# Fitting a nanobody to a BLUF domain protein

How can a binder cover a surface that mixes charged side chains, loop backbone and a few hydrophobic groups, when every polar atom it buries needs a partner to replace water? Here the binder is a nanobody (VHH), and the target is a BLUF domain-containing protein from Alphaproteobacteria. All structures and outcomes are model predictions, untested by experiment.

Target sequence: MKSLTYISHAALDLTAEQLEEIHRTARDLNAIDGITGLLVFNGTRFLQVIEGSETAVNDLVARLRRDTRHSGVEIRDERTIQERSFPDWSMELVQVEGTYLDARSAIDERIPADVDPQIRDCVHRMTESISGVVRV

Starting nanobody: QVQLVESGGGLVQAGGSLRLSCAASGFTFLPKDMYWYRQAPGKEREWVAAINLDSSKTEYADSVKGRFTISRDNAKNTVYLQMNSLKPEDTAVYYCYVFDGDDYWGQGTQVTVSA

Numbering is sequential along each chain, rather than following an antibody scheme. Each step mutates the running best, initially the starting nanobody, and is compared with it.

## Step 1: D33W

Problem: The binder's Asp33, in CDR1, rests against target Leu12. What does a tryptophan do here?

Solution: D33W underperforms in silico, with no reliable binding pose. A hydrophobic ring might seem to suit leucine, but this one may be too bulky.

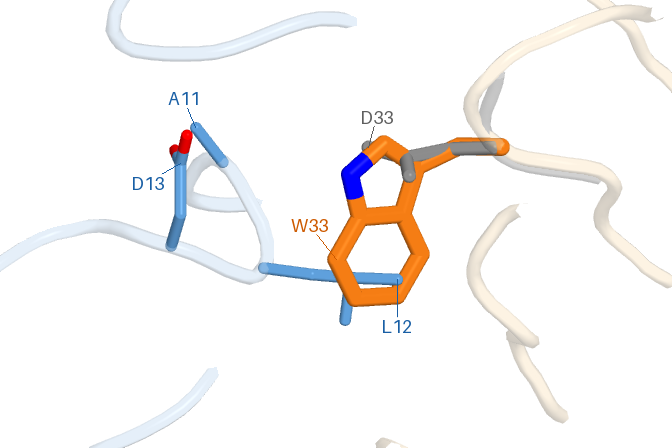
D33W laid onto the earlier pose near target Ala11, Leu12 and Asp13, with the old side chain gray, the new one orange and target residues blue. Each close-up shows one of several predicted models, with close polar atoms joined by dashes; the description keeps to bonds found in a majority of the models.

## Step 2: D33I

Problem: How does the smaller hydrophobe isoleucine fare in place of Asp33, beside target Leu12?

Solution: It also ranks worse, and its placement is uncertain. Bulk is probably not the whole explanation; aspartate's polarity may matter.

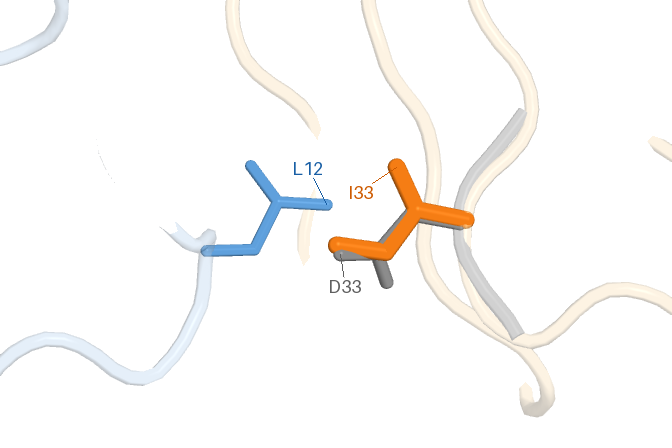
D33I laid onto the earlier pose beside target Leu12.

## Step 3: I51V

Problem: The binder's Ile51, in CDR2, only grazes target Leu12. Does shortening it to valine matter?

Solution: The variant outperforms the starting design in silico and becomes the running best. Val51 grazes Leu12 just as lightly, so its contacts do not explain the gain.

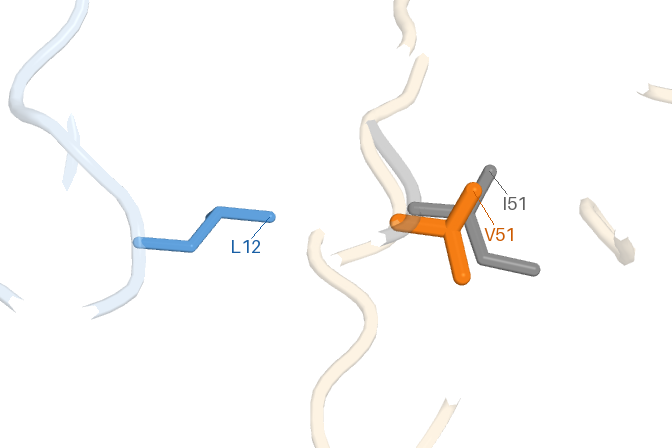
I51V beside target Leu12.

## Step 4: S55G

Problem: Ser55, in the binder's CDR2, has no lasting contact with the target. What follows from replacing it with glycine?

Solution: The design ranks far worse and has no dependable pose. Glycine allows more backbone conformations, so it may loosen the loop that meets target Leu12.

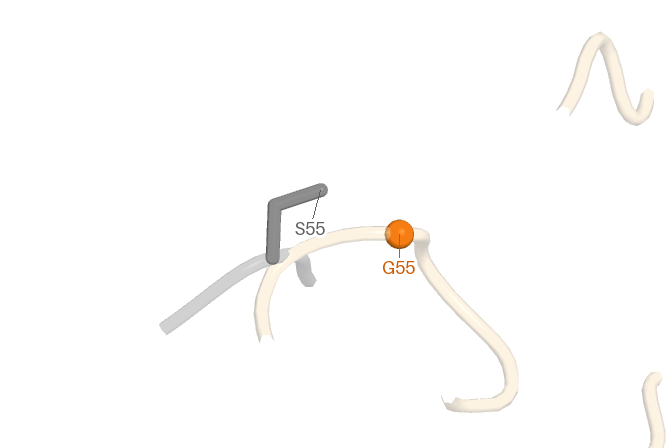
S55G, with no target residue close enough to draw.

## Step 5: D33A

Problem: In the running best, Asp33 both touches target Leu12 and hydrogen-bonds to its backbone. How does alanine compare?

Solution: It underperforms by a wide margin in silico, without a credible pose. Large, medium and small nonpolar replacements all rank worse, suggesting that the polar link to the target backbone matters.

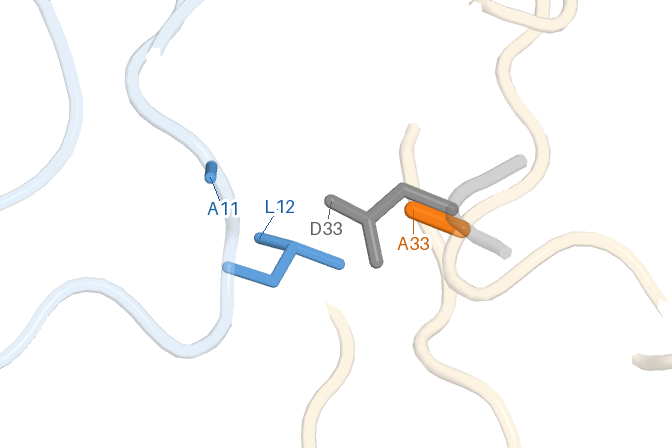
D33A near target Ala11 and Leu12.

## Step 6: Y35K

Problem: The binder's Tyr35, in CDR1, lies against target His9 and hydrogen-bonds to target Ser71. What happens with lysine?

Solution: Y35K ranks far worse, and no trustworthy pose emerges. Lysine offers histidine no flat face and probably brings a charge that is costly to bury.

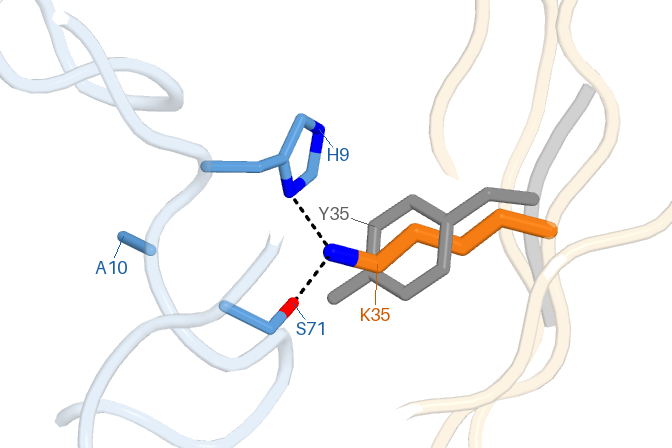
Y35K near target His9, Ala10 and Ser71.

## Step 7: Y35F

Problem: Phenylalanine keeps the ring that Tyr35 sets against target His9, but lacks the hydroxyl that bonds to target Ser71. How does the exchange rank?

Solution: It ranks better, and Phe35 joins Val51 in the running best. The ring contacts both His9 and Leu12 of the target, and binder Ser63 gains a contact with target Val134. Nonpolar packing appears to be worth more here than the hydrogen bond.

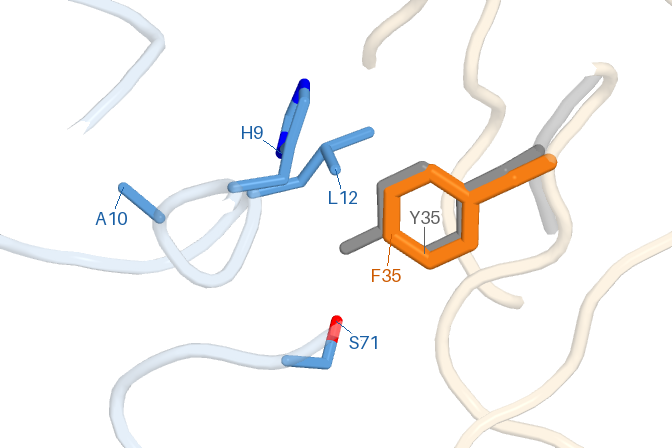
Y35F among target His9, Ala10, Leu12 and Ser71.

## Step 8: F35I

Problem: Phe35 sits against target His9 and Leu12. What is the effect of isoleucine, nonpolar but branched?

Solution: The variant underperforms in silico. Ile35 merely brushes target His9 and Ser71, while binder Trp47, Lys57 and Ser63 lose contacts with target Thr44, Leu12 and Val134, respectively. Hydrophobicity seems insufficient without the ring's reach and shape.

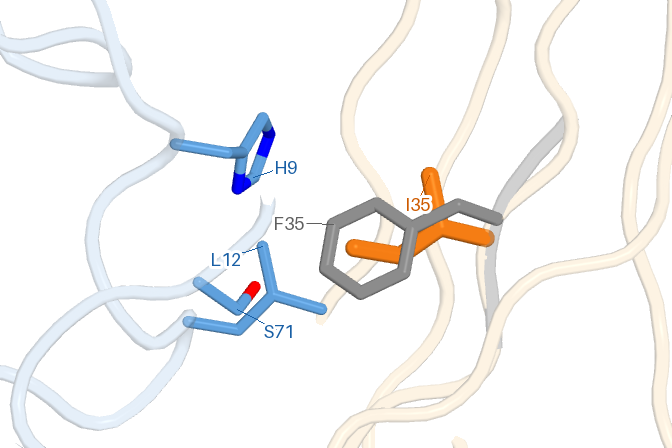
F35I near target His9, Leu12 and Ser71.

## Step 9: F35N

Problem: What if asparagine, a short amide, takes Phe35's place against target His9 and Leu12?

Solution: The design ranks far worse. Asn35 keeps only a faint contact with His9, and is probably too short and polar to fill the space.

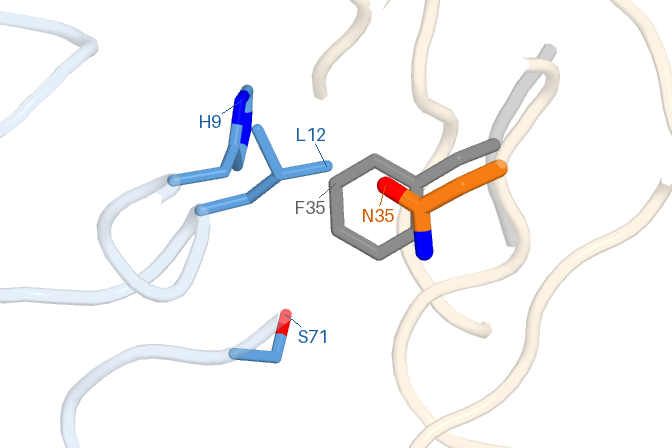
F35N near target His9, Leu12 and Ser71.

## Step 10: F99Y

Problem: The binder's Phe99, in CDR3, rests on target Thr68 and Ser71. What does adding a hydroxyl do?

Solution: F99Y underperforms in silico. Tyr99 keeps both contacts and adds hydrogen bonds to the backbone of target Arg65 and Arg66, so the contacts alone do not explain the decline. The new bonds may not repay the cost of taking the hydroxyl out of water.

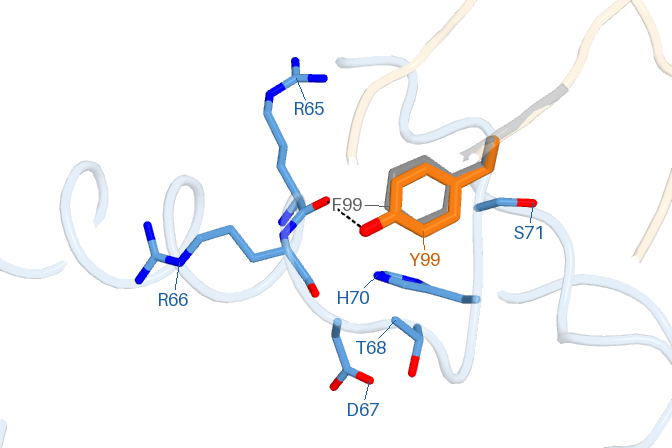
F99Y beside target Arg65, Arg66, Thr68 and Ser71.

## Step 11: D103F

Problem: The binder's Asp103, in CDR3, forms a salt bridge with target Arg65. How does phenylalanine fare there?

Solution: It ranks far worse, leaving the pose unresolved. A likely cause is the loss of a carboxylate facing a positively charged part of the target.

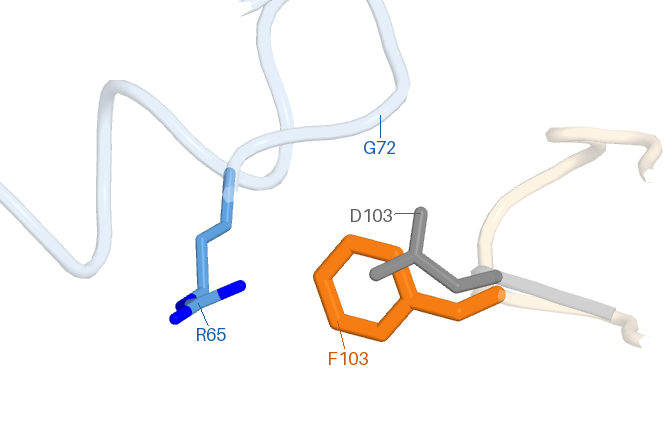
D103F laid onto the earlier pose near target Arg65 and Gly72.

## Step 12: F99S

Problem: What happens when Phe99, against target Thr68 and Ser71, shrinks to serine?

Solution: This variant ranks worse. Ser99 still touches Ser71 but no longer reaches Thr68. Together with F99Y, this suggests that the position prefers a large, wholly nonpolar side chain.

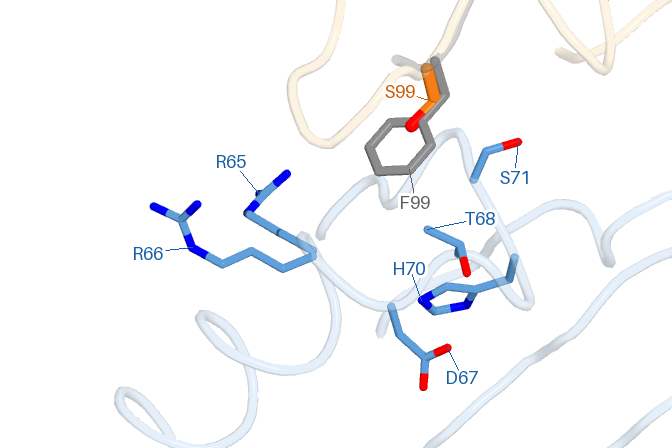
F99S beside target Arg65, Arg66, Thr68 and Ser71.

## Step 13: F35Q

Problem: Glutamine reaches farther than asparagine. How does it compare with Phe35 against target His9 and Leu12?

Solution: It underperforms the running best in silico. Gln35 hydrogen-bonds to target Ser71, as tyrosine does, but gives up the ring's packing. The salt bridge from binder Arg45 to target Glu74 disappears, as does the contact of binder Ser63 with target Val134. Bonding to Ser71 seems a poor substitute for a ring.

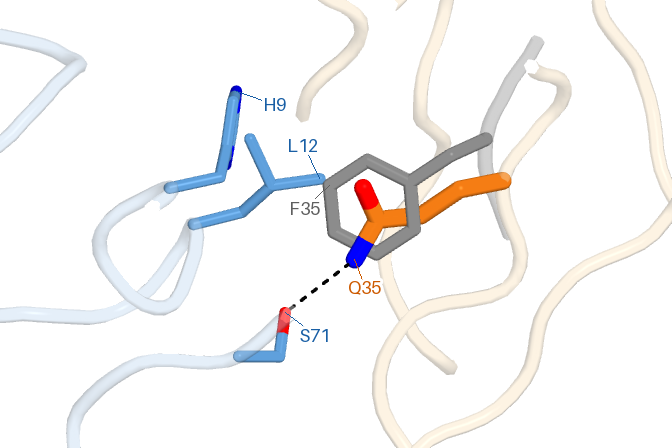
F35Q near target His9, Leu12 and Ser71.

## Step 14: F35E

Problem: What does glutamate, shaped like glutamine but charged, do in Phe35's place beside target His9 and Leu12?

Solution: It ranks far worse, with no convincing pose. Given the lysine result, this spot appears to tolerate neither charge.

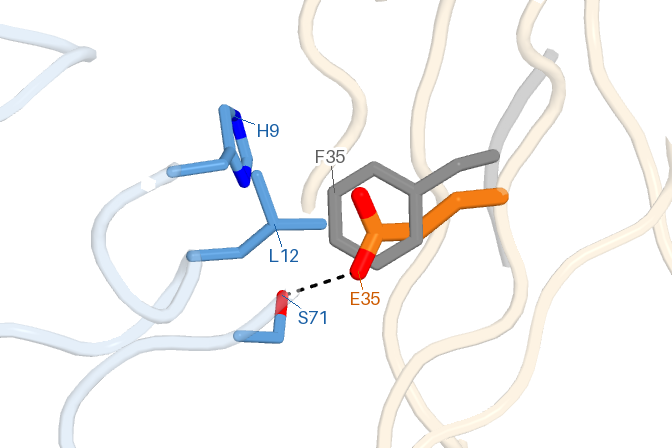
F35E near target His9, Leu12 and Ser71.

## Step 15: D103G

Problem: Asp103 pairs with target Arg65. What follows when glycine removes the side chain altogether?

Solution: The design underperforms heavily in silico and cannot be placed reliably. Both a large and a minimal replacement rank far worse, which points to the aspartate's chemistry, although glycine may also loosen CDR3.

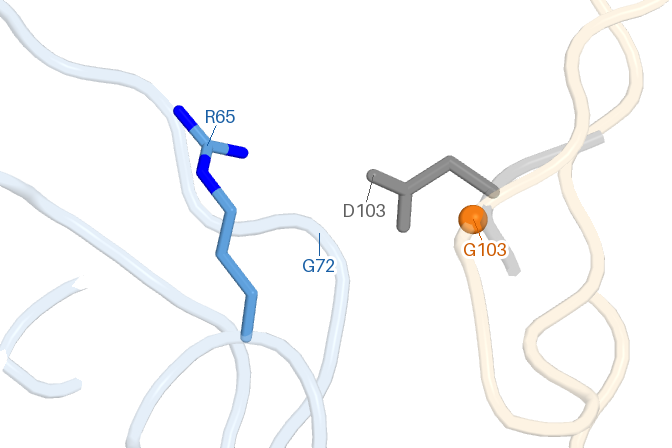
D103G near target Arg65 and Gly72.

## Step 16: Y97T

Problem: The binder's Tyr97, in CDR3, lies against target Ser71 and Gly72 and hydrogen-bonds to the Gly72 backbone. How does threonine compare?

Solution: Y97T ranks far worse. Thr97 has no stable target contact. Binder Tyr37 gains a hydrogen bond to target His9 and binder Phe99 reaches target Gly72, but binder Phe35, Trp47 and Phe99 lose target Leu12, Thr44 and Thr68, respectively. The short, branched side chain may let the interface shift unfavorably.

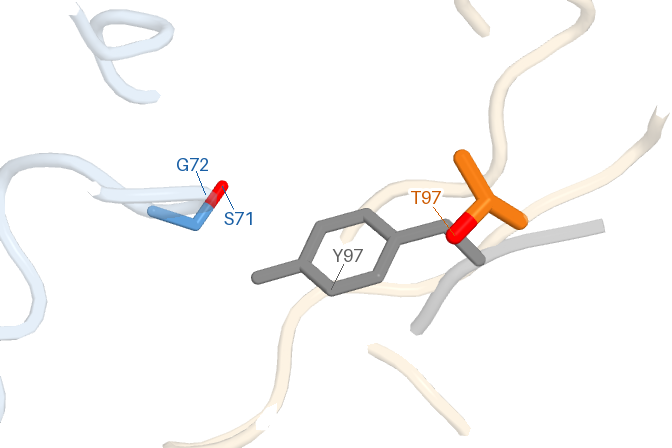
Y97T near target Ser71 and Gly72.

## Step 17: N52S

Problem: The binder's Asn52, in CDR2, touches target Leu12. What changes with serine?

Solution: The two designs rank about level, and Asn52 stays. Ser52 still touches Leu12, though binder Phe35 loses that residue and binder Ser63 loses target Val134. Either small polar side chain seems adequate.

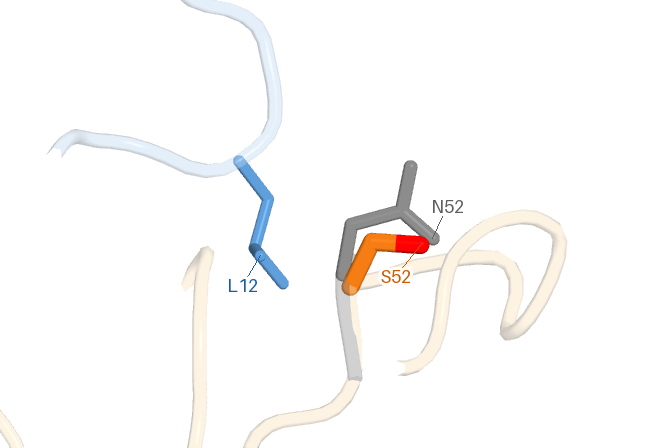
N52S beside target Leu12.

## Step 18: Y97Q

Problem: What does glutamine do in place of Tyr97, which contacts target Ser71 and Gly72 and bonds to the Gly72 backbone?

Solution: It outperforms the running best in silico and is kept. Gln97 only skims those residues, but binder Asp103 now hydrogen-bonds to the backbone of target Gly72 and Val73. Binder Lys32 gains target Asp13, while binder Ser63 loses target Val134. Glutamine may make room for Asp103 while still filling space that threonine leaves empty.

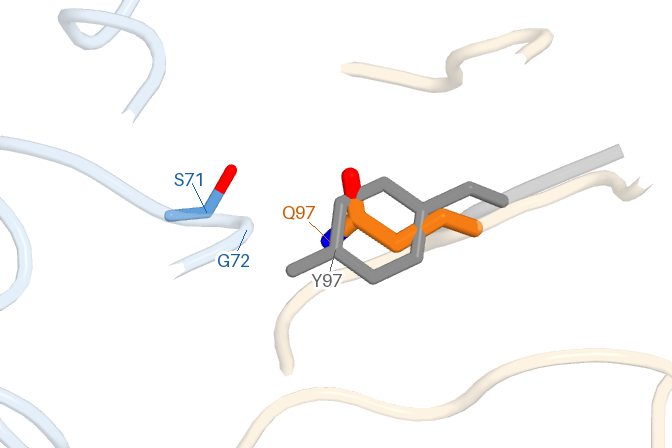
Y97Q near target Ser71 and Gly72.

## The resulting design

The overall best carries Y35F/I51V/Y97Q. It ranks far better than the start, and its interface is predicted with confidence.

Final nanobody: QVQLVESGGGLVQAGGSLRLSCAASGFTFLPKDMFWYRQAPGKEREWVAAVNLDSSKTEYADSVKGRFTISRDNAKNTVYLQMNSLKPEDTAVYYCQVFDGDDYWGQGTQVTVSA

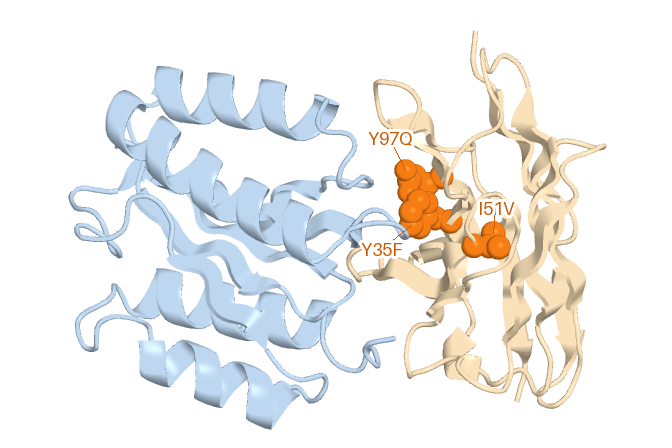
The final complex, with the target pale blue, the binder pale orange and the side chains that differ from the start as orange spheres.

## What this target wants from a binder

Around target His9, Leu12 and Asp13, the predictions favor a plain aromatic ring at binder position 35 and aspartate at 33, bonded to the Leu12 backbone. Binder Ala50, Asn52 and Lys57 also surround Leu12, and binder Lys32 pairs with Asp13. Valine is preferred to isoleucine at binder position 51, and serine can serve at 52.

Along the target stretch from Arg65 to Val73, they favor phenylalanine at binder position 99, glutamine at 97 and aspartate at 103. In the final model, that aspartate bonds to loop backbone instead of forming its earlier salt bridge with Arg65.

The framework also contributes, although no step mutates it. Binder Glu44 and Arg45 pair with target Arg76 and Glu74, binder Trp47 covers target His9, Thr44 and Arg45, and binder Trp105 touches target Glu74.

In the binder, the predictions argue against nonpolar residues at 33, charged or nonaromatic ones at 35, glycine at 55, threonine at 97, tyrosine or serine at 99, and phenylalanine or glycine at 103. They do not reward hydrogen bonds as such: at both 35 and 99, phenylalanine ranks better than a tyrosine that makes them.